Nanobody mutations against a cupin domain-containing protein

The surface this nanobody covers runs from the edge of a strand to the loops beside it. The target is a cupin domain-containing protein from a Deltaproteobacteria bacterium. The strands supply A50, E51, F77, Q83, L103 and N104, and the loops supply Q28, Q29, G52, E73, the stretch T105 to G108, T147, V148 and M153. Three acids stand out: E51, E73 and D107. Between and beside them lie exposed backbone and a few greasy side chains.

Target sequence: MNTTAAARAQENETPKAQLFSLKTPYMQQGRVTQLVAETPNMRIHTKINAEGGENELHTHLAEDHSFIVLEGEMTVFDEKGNQMVVKPYQGVLLPKGAYYRYLNTGDGNLVVLRIGAGVPNKPKAGEPKRIRPDGREILGGSVENKTVPPIEMPGKFFAESAG
Starting nanobody sequence: QVQLQESGGGLVQAGGSLRLSCAASGNSISGYKVGWYRQAPGKEREFVAAIRSDLTTAYADSVKGRFTISRDNAKNTVYLQMNSLKPEDTAVYYCASRGGLYWGQGTQVTVSS

Computed backbone of the complex, before any changes:
Amino acid sequence: MNTTAAARAQENETPKAQLFSLKTPYMQQGRVTQLVAETPNMRIHTKINAEGGENELHTHLAEDHSFIVLEGEMTVFDEKGNQMVVKPYQGVLLPKGAYYRYLNTGDGNLVVLRIGAGVPNKPKAGEPKRIRPDGREILGGSVENKTVPPIEMPGKFFAESAG
Amino acid sequence: QVQLQESGGGLVQAGGSLRLSCAASGNSISGYKVGWYRQAPGKEREFVAAIRSDLTTAYADSVKGRFTISRDNAKNTVYLQMNSLKPEDTAVYYCASRGGLYWGQGTQVTVSS
């Protein structure tokens, strides 16, 4: 009768739920990306864009990617230039390998819940996270994606009451 | 659908001023942000300035204090006042509506020393 010892060992190794908040500063200009939760297989960010900062067409090699619009309007483009307009409480799923870029096409801030997942959601050592259609690597924080210096709205937060 | 047409570009001496206009037709732009972008030969297009429907603005660091964006919704037009121009400001200037969903054809600005 070894149920007690096995139960205790299993209890010590049990993963625990993690509470997280989407509280993120609203932006006067530029954008913010805030990591709010992660595991080796999943990352959750809030992203807030004040003006439509253009990013290059790219894909993620190890991560399925999704955006859920919480405020504002997002327009997503594929490699053929087809457009999808994503409005509040709509989302777009971008399986790994799918090419995309997006714009903030609304008048104010775009607030997005970004969920990335994979098994694992990281590339193997030596492999790039993101590539262009020509195969060159793109870094997420590159100058091409951030031509407007980020400035927060003082004291203004999305999901402020959540902590 | 909205069509955007820039005007007001030209040749100007360093230290001079120009005012660009972006006239919209087809639909009103009054509820949407409008921005100015520029592209010099051999360079990528870069952000210059934007104005929102509530008249709040954003500027690239390289033009802050020298350029002013404004809008006249009755005329369906957005302006870029460019003062203290430098040779580095030489580029084709484009207006764009809704963060780059609609673009004009561009107007050339050349700043000579």

Numbering is sequential along each chain. Structures and binding effects alike are a prediction model's reasonable guesses, not measurements.

In the starting design, K33 in CDR1 packs on target E51, its side chain hydrogen-bonds to the backbone of N104, and its own backbone hydrogen-bonds to D107. In CDR2, R52 forms a salt bridge with E51, hydrogen-bonds to the backbone of Q28 and packs on D107, while S53 hydrogen-bonds to D107 through both backbone and side chain. In CDR3, R98 forms a salt bridge with E73 and hydrogen-bonds to the backbone of T105. Framework F47 packs on V148 and D61 on P149. This is the first baseline.

1. The first design carries K33Q + R52N, in CDR1 and CDR2. Together they are predicted to weaken binding severely, so the baseline stays. The model no longer places the binder clearly, and the baseline contacts of K33 and R52 with target E51, N104, D107 and Q28 cannot be counted on. Both mutations swap a positive charge for a neutral polar group beside acids, which probably hurts, though the pair cannot be separated.

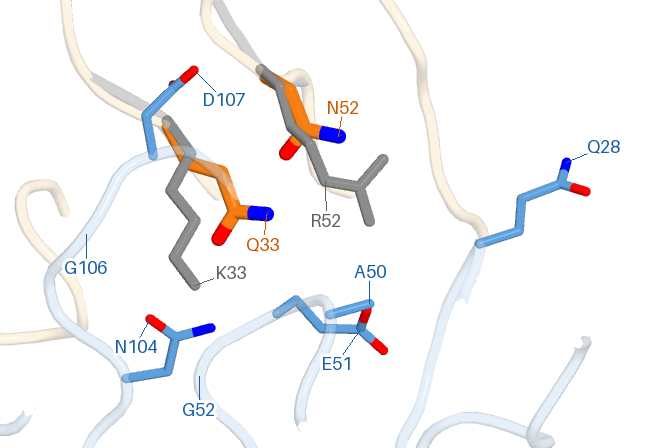
K33Q + R52N laid onto the earlier design's pose, near target E51, N104, D107 and Q28; the old side chains are gray, the new ones orange and the target's residues blue. These views use one predicted model apiece and draw its polar contacts as dashes; the text goes by what most predictions agree on, which may be fewer bonds.

2. The next design has K33T alone. Predicted affinity falls steeply, and the baseline is kept. Lysine's packing on target E51 and its hydrogen bond to the backbone of N104 have no dependable replacement, because the binder's placement becomes uncertain. Threonine is short and uncharged, so it likely cannot serve E51 as lysine does.

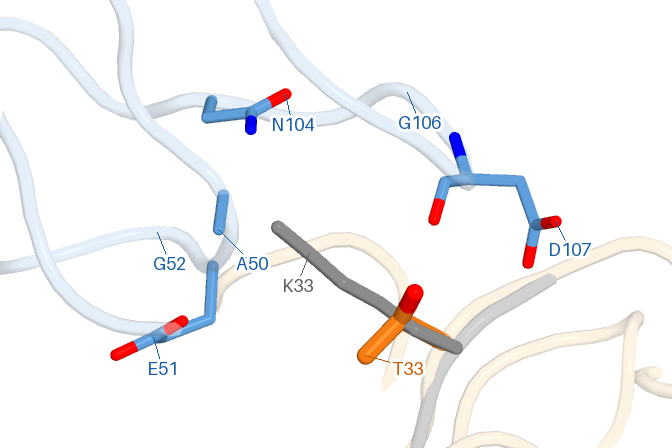
K33T laid onto the earlier design's pose, with target E51, N104, G106 and D107.

3. S53Q + A58G changes two CDR2 positions. The pair is predicted to destabilize the complex badly, and neither mutation is carried forward. In the baseline, S53 hydrogen-bonds to target D107 through backbone and side chain, whereas A58 makes only slight contact with Q29 and E51. No trustworthy pose shows what Q53 or G58 does instead. The larger glutamine may crowd the spot that serine fits, but the two effects are not isolated.

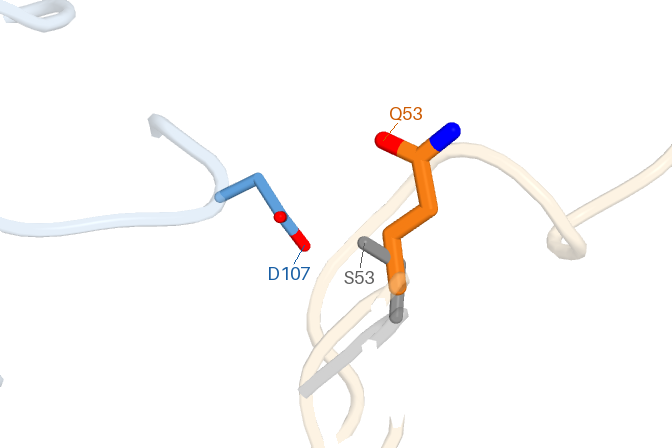
S53Q, with target D107.

4. K33F puts an aromatic ring at the CDR1 position. It is predicted to impair binding heavily, leaving the baseline as it was. The lysine contacts with target E51, N104 and D107 give way to an unresolved placement. Phenylalanine has size but no charge, which is probably a poor match for a site flanked by two acids.

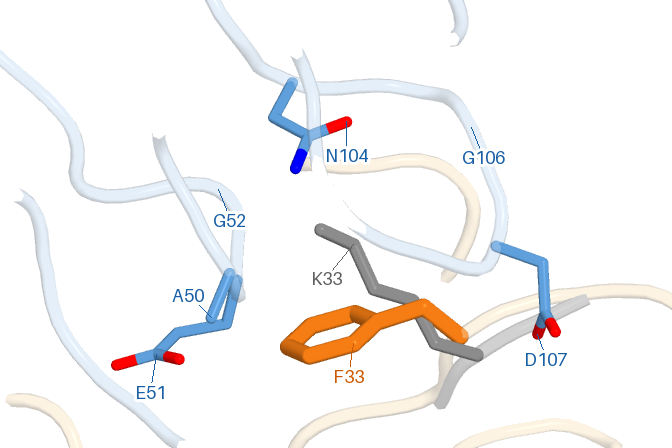
K33F laid onto the earlier design's pose, with target E51, N104, G106 and D107.

5. G100S is a single mutation in CDR3. Predicted affinity decreases greatly, and G100 remains in the baseline. That glycine only brushes target L103, and with serine the model loses a clear pose. The contacts do not account for so large a drop; one possibility is that there is little room here for any side chain.

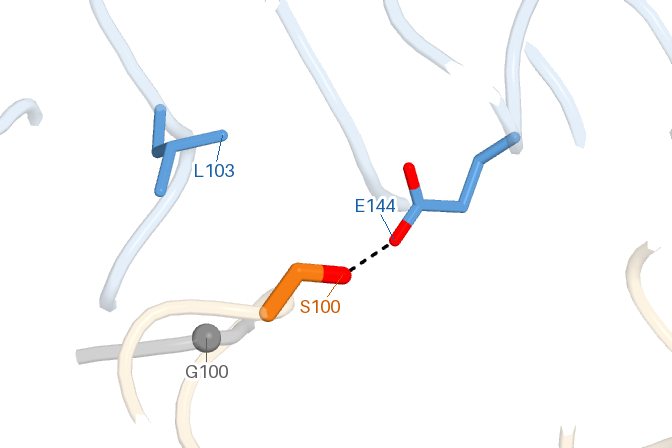
G100S, with target L103 and E144.

6. T57D + G100R joins a CDR2 mutation to one in CDR3. The combination is predicted to weaken binding by a wide margin, and the baseline does not move. Before the change, T57 lightly touches target Q29 and G100 lightly touches L103; afterward, neither new side chain has a reliable position. Arginine is far bulkier than glycine and may not fit, but D57 could also contribute.

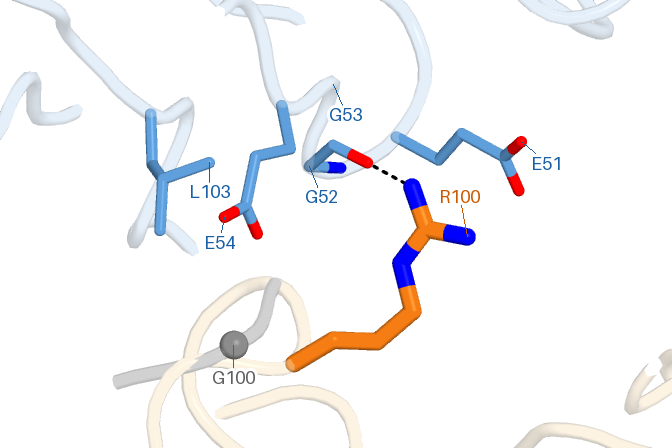
G100R, with target L103, E51, G52, G53 and E54.

7. In G31F + T57E, the mutations fall in CDR1 and CDR2. Predicted affinity drops sharply, so both are set aside. The residues they replace do little at the interface: G31 grazes target D107 and T57 grazes Q29. The model gives no settled pose for F31 or E57, and these small contacts do not explain the size of the loss.

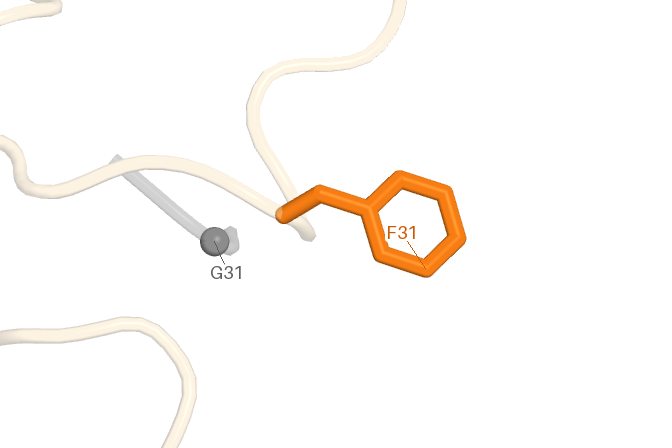
G31F, with no target residue close enough to be drawn.

8. R52H + R98V alters CDR2 and CDR3. The design is predicted to bind much more weakly, and the baseline holds. R52 starts with a salt bridge to target E51, and R98 with one to E73 plus a hydrogen bond to the backbone of T105. Neither set survives in a pose that can be trusted. Valine has no charge to offer E73, a likely part of the problem, although the share of each mutation is unknown.

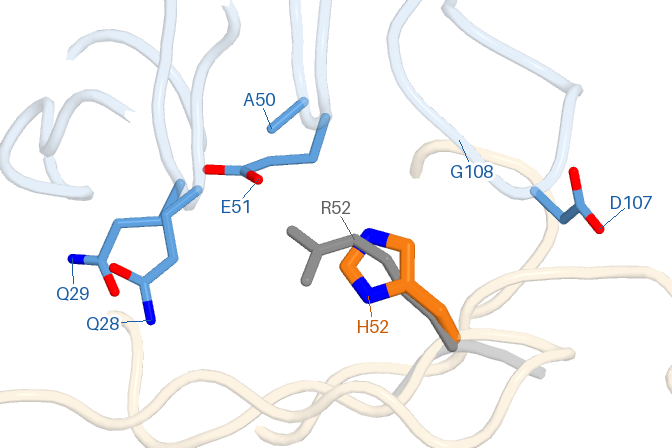
R52H, with target Q28, E51, D107 and G108.

9. K33R + Y59I combines a CDR1 mutation with one in CDR2. The pair is predicted to improve binding, and both mutations enter the baseline. R33 keeps lysine's packing on target E51, its hydrogen bond to the backbone of N104 and the backbone hydrogen bond to D107. It also packs on D107 and hydrogen-bonds to the backbone of G106. I59 still touches Q29 lightly but leaves P149. Arginine keeps the positive charge on a larger group, which plausibly helps, though I59 may share the credit.

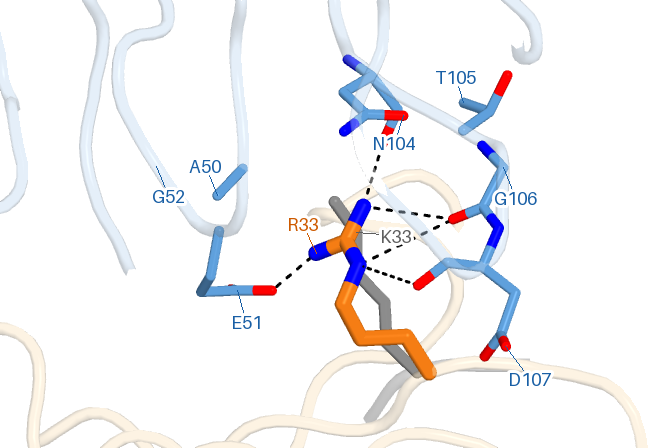
K33R, with target E51, N104, G106 and D107.

10. A50K, a CDR2 mutation, is made on the new baseline. It is predicted to destabilize the complex strongly, so the binder keeps alanine. A50 of the binder has no steady target contact here, yet lysine leaves the model without a clear placement. A long side chain may be too large for this spot; having an acid nearby, target E51, evidently does not rescue the prediction.

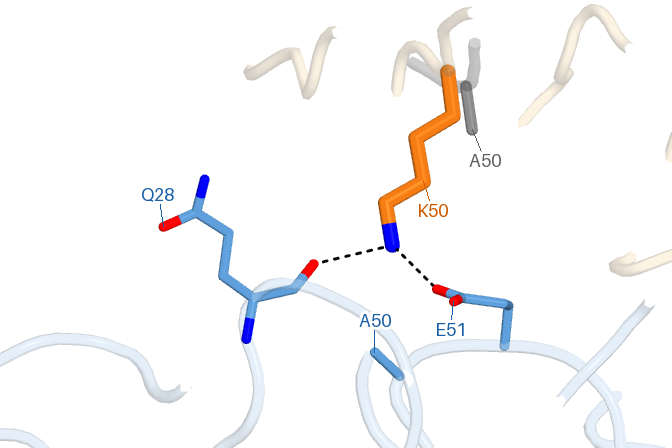
A50K, with target Q28, A50 and E51.

11. R33H + R52Y replaces an arginine in each of CDR1 and CDR2. Predicted affinity falls a long way, and both arginines stay. R33 had been engaging target E51, N104, G106 and D107, while R52 packed on D107. The new pair yields no dependable pose. Histidine is smaller than arginine and often uncharged, so it is probably a weak substitute near the acids, but Y52 confounds the test.

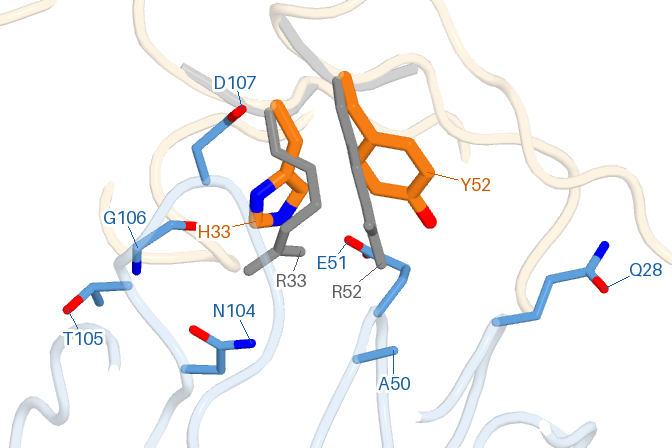
R33H + R52Y laid onto the earlier design's pose, with target E51, N104, G106 and D107.

12. S53D + I59V makes two changes in CDR2. They are predicted to impair binding greatly, and the baseline keeps S53 and I59. Here the pose is still readable: D53 retains its backbone hydrogen bond to target D107 but loses the side-chain one. V59 touches Q29 and now V148, both lightly. Elsewhere, R33 stops packing on D107 and R98 loses its hydrogen bond to the backbone of T105. Placing one acid against another is a likely cause, though the mutations were not separated.

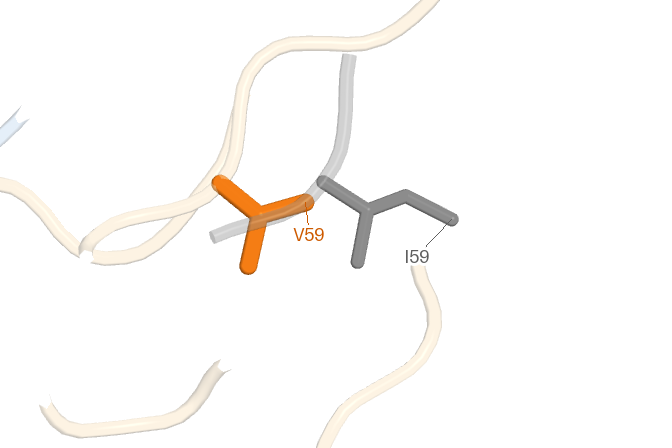
I59V, with no target residue close enough to be drawn.

13. G31S is a lone CDR1 mutation. It is predicted to strengthen binding, and S31 joins the baseline. The residue only grazes target D107, before and after. Nothing in its contacts explains the gain.

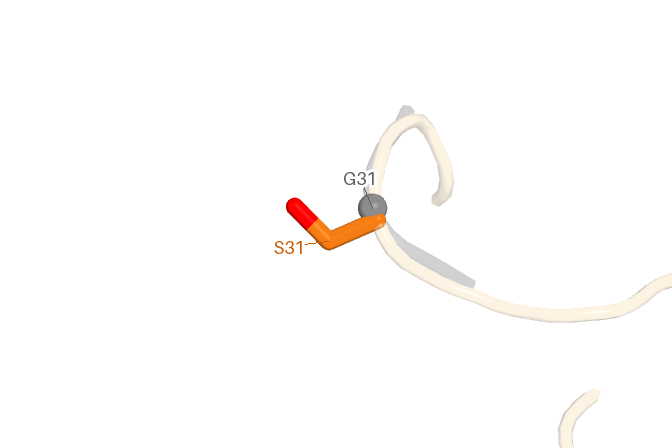
G31S, with no target residue close enough to be drawn.

14. A50V + R98Y pairs CDR2 with CDR3. Predicted affinity declines drastically, and the baseline is unchanged. In this baseline the binder's A50 packs on target E51, while R98 holds its salt bridge with E73, hydrogen-bonds to the backbone of T105 and packs on T105. None of this can be read with confidence after the change. Tyrosine brings bulk but no positive charge for E73, a probable weakness, with V50 as a second suspect.

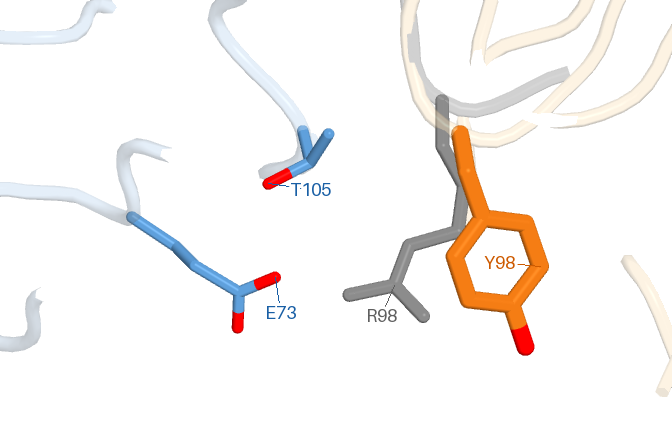
R98Y, with target E73 and T105.

15. R33T + I59G touches CDR1 and CDR2. The design is predicted to bind far less tightly, and both baseline residues remain. T33 still hydrogen-bonds to target D107 through backbone and side chain, but arginine's salt bridge with E51 and its hydrogen bonds to the backbone of N104 and G106 disappear. The pose shifts, and the binder's Y37, F47 and A50 all lose contacts with E51. Losing the charge at position 33 probably matters, while the part played by G59 is unclear.

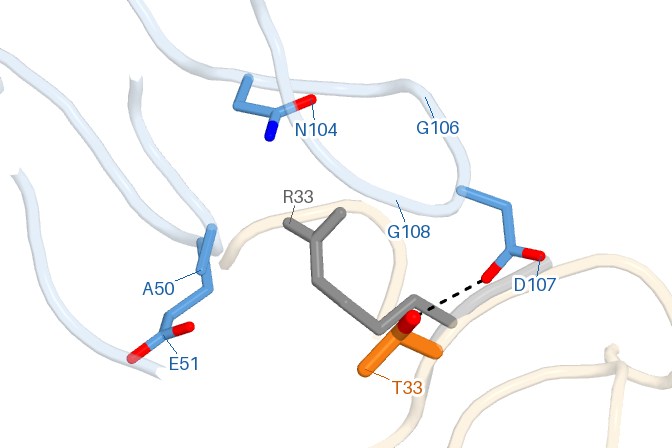
R33T, with target E51, N104, G106 and D107.

16. Y32W + R52Y again spans CDR1 and CDR2. It is predicted to weaken binding profoundly, so neither aromatic is adopted. The residues replaced make only light contacts: Y32 with target T105 and D107, and R52 with D107, G108 and M153. The binder's placement is lost, and these modest contacts do not explain why.

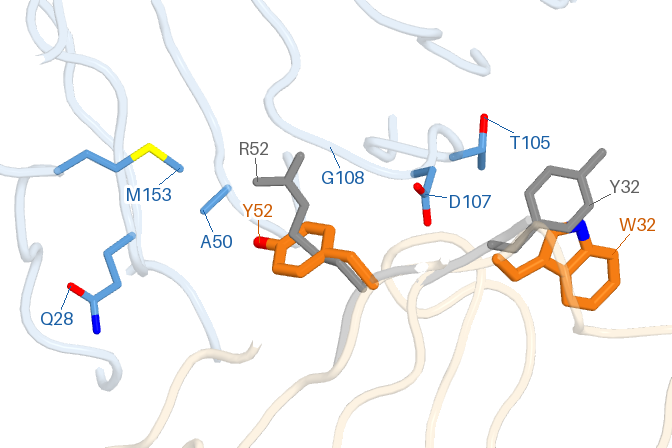
Y32W + R52Y, with target T105, D107, G108 and M153.

17. S28T + T57A changes CDR1 and CDR2. Predicted affinity rises, and both mutations join the baseline. Position 28 has no steady target contact with either residue, and A57 gives up only a slight touch on target Q28. The contacts offer no reason for the gain, and it cannot be assigned to one mutation.

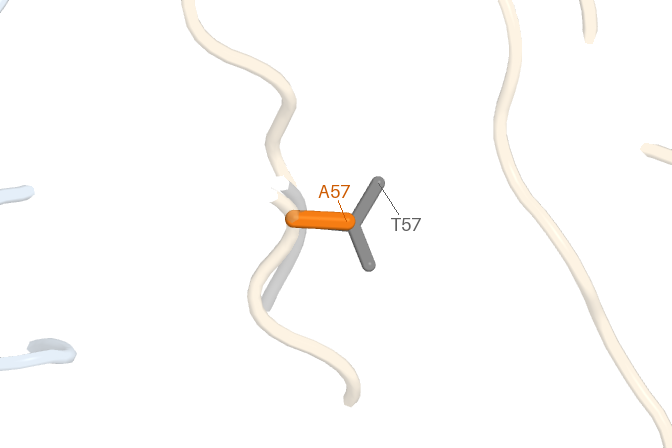
T57A, with no target residue close enough to be drawn.

18. S31T + S53F affects CDR1 and CDR2. The pair is predicted to destabilize the complex markedly, and the baseline stands. S31 only brushes target D107, but S53 hydrogen-bonds to it through backbone and side chain. With the mutations, no clear pose remains. Phenylalanine is bulky and cannot hydrogen-bond through its side chain, so it is likely a poor replacement for S53, although T31 changed too.

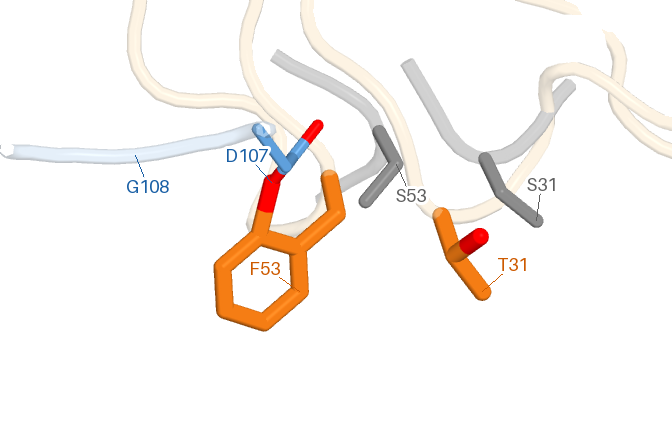
S31T + S53F, with target D107 and G108.

The best design overall is therefore the baseline from design 17, carrying S28T, G31S, K33R, T57A and Y59I. It is predicted to bind much more strongly than the starting nanobody.

Best nanobody sequence: QVQLQESGGGLVQAGGSLRLSCAASGNTISSYRVGWYRQAPGKEREFVAAIRSDLTAAIADSVKGRFTISRDNAKNTVYLQMNSLKPEDTAVYYCASRGGLYWGQGTQVTVSS

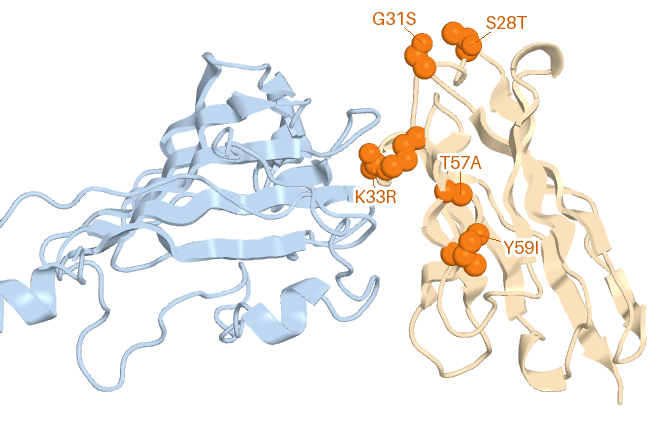
The whole final complex, with the target pale blue, the binder pale orange and the side chains that differ from the start shown as orange spheres.

What this target seems to want, first of all, is positive charge facing its acids. At binder position 33, the predictions favor arginine or lysine, which reach target E51 and the backbone of N104. Glutamine, threonine, phenylalanine and histidine all fare badly there, with threonine and phenylalanine tested alone. At position 98, arginine suits E73 and T105; valine and tyrosine look poor, but each came with another mutation. Keeping R52 is also the safer choice, although asparagine, histidine and tyrosine were only tried in pairs.

Small residues matter too. Serine at 53 pairs with target D107, and glutamine, aspartate and phenylalanine all accompany large predicted losses, always with a partner mutation. The predictions favor alanine at 50, where lysine fails alone, and glycine at 100, where even serine does. Around the edge, S31 is favored on its own evidence, while T28, A57 and I59 are supported only as parts of pairs.

Y37 and F47 in the framework and L101 in CDR3 supply the greasy contacts, with target E51, T147 and V148 for the first two and F77 and T105 for L101. They were never varied, so keeping them is prudent rather than proven. Above all, the predictions advise against removing positive charge near E51 and E73, setting an acid against D107, or adding bulk at positions 50 and 100.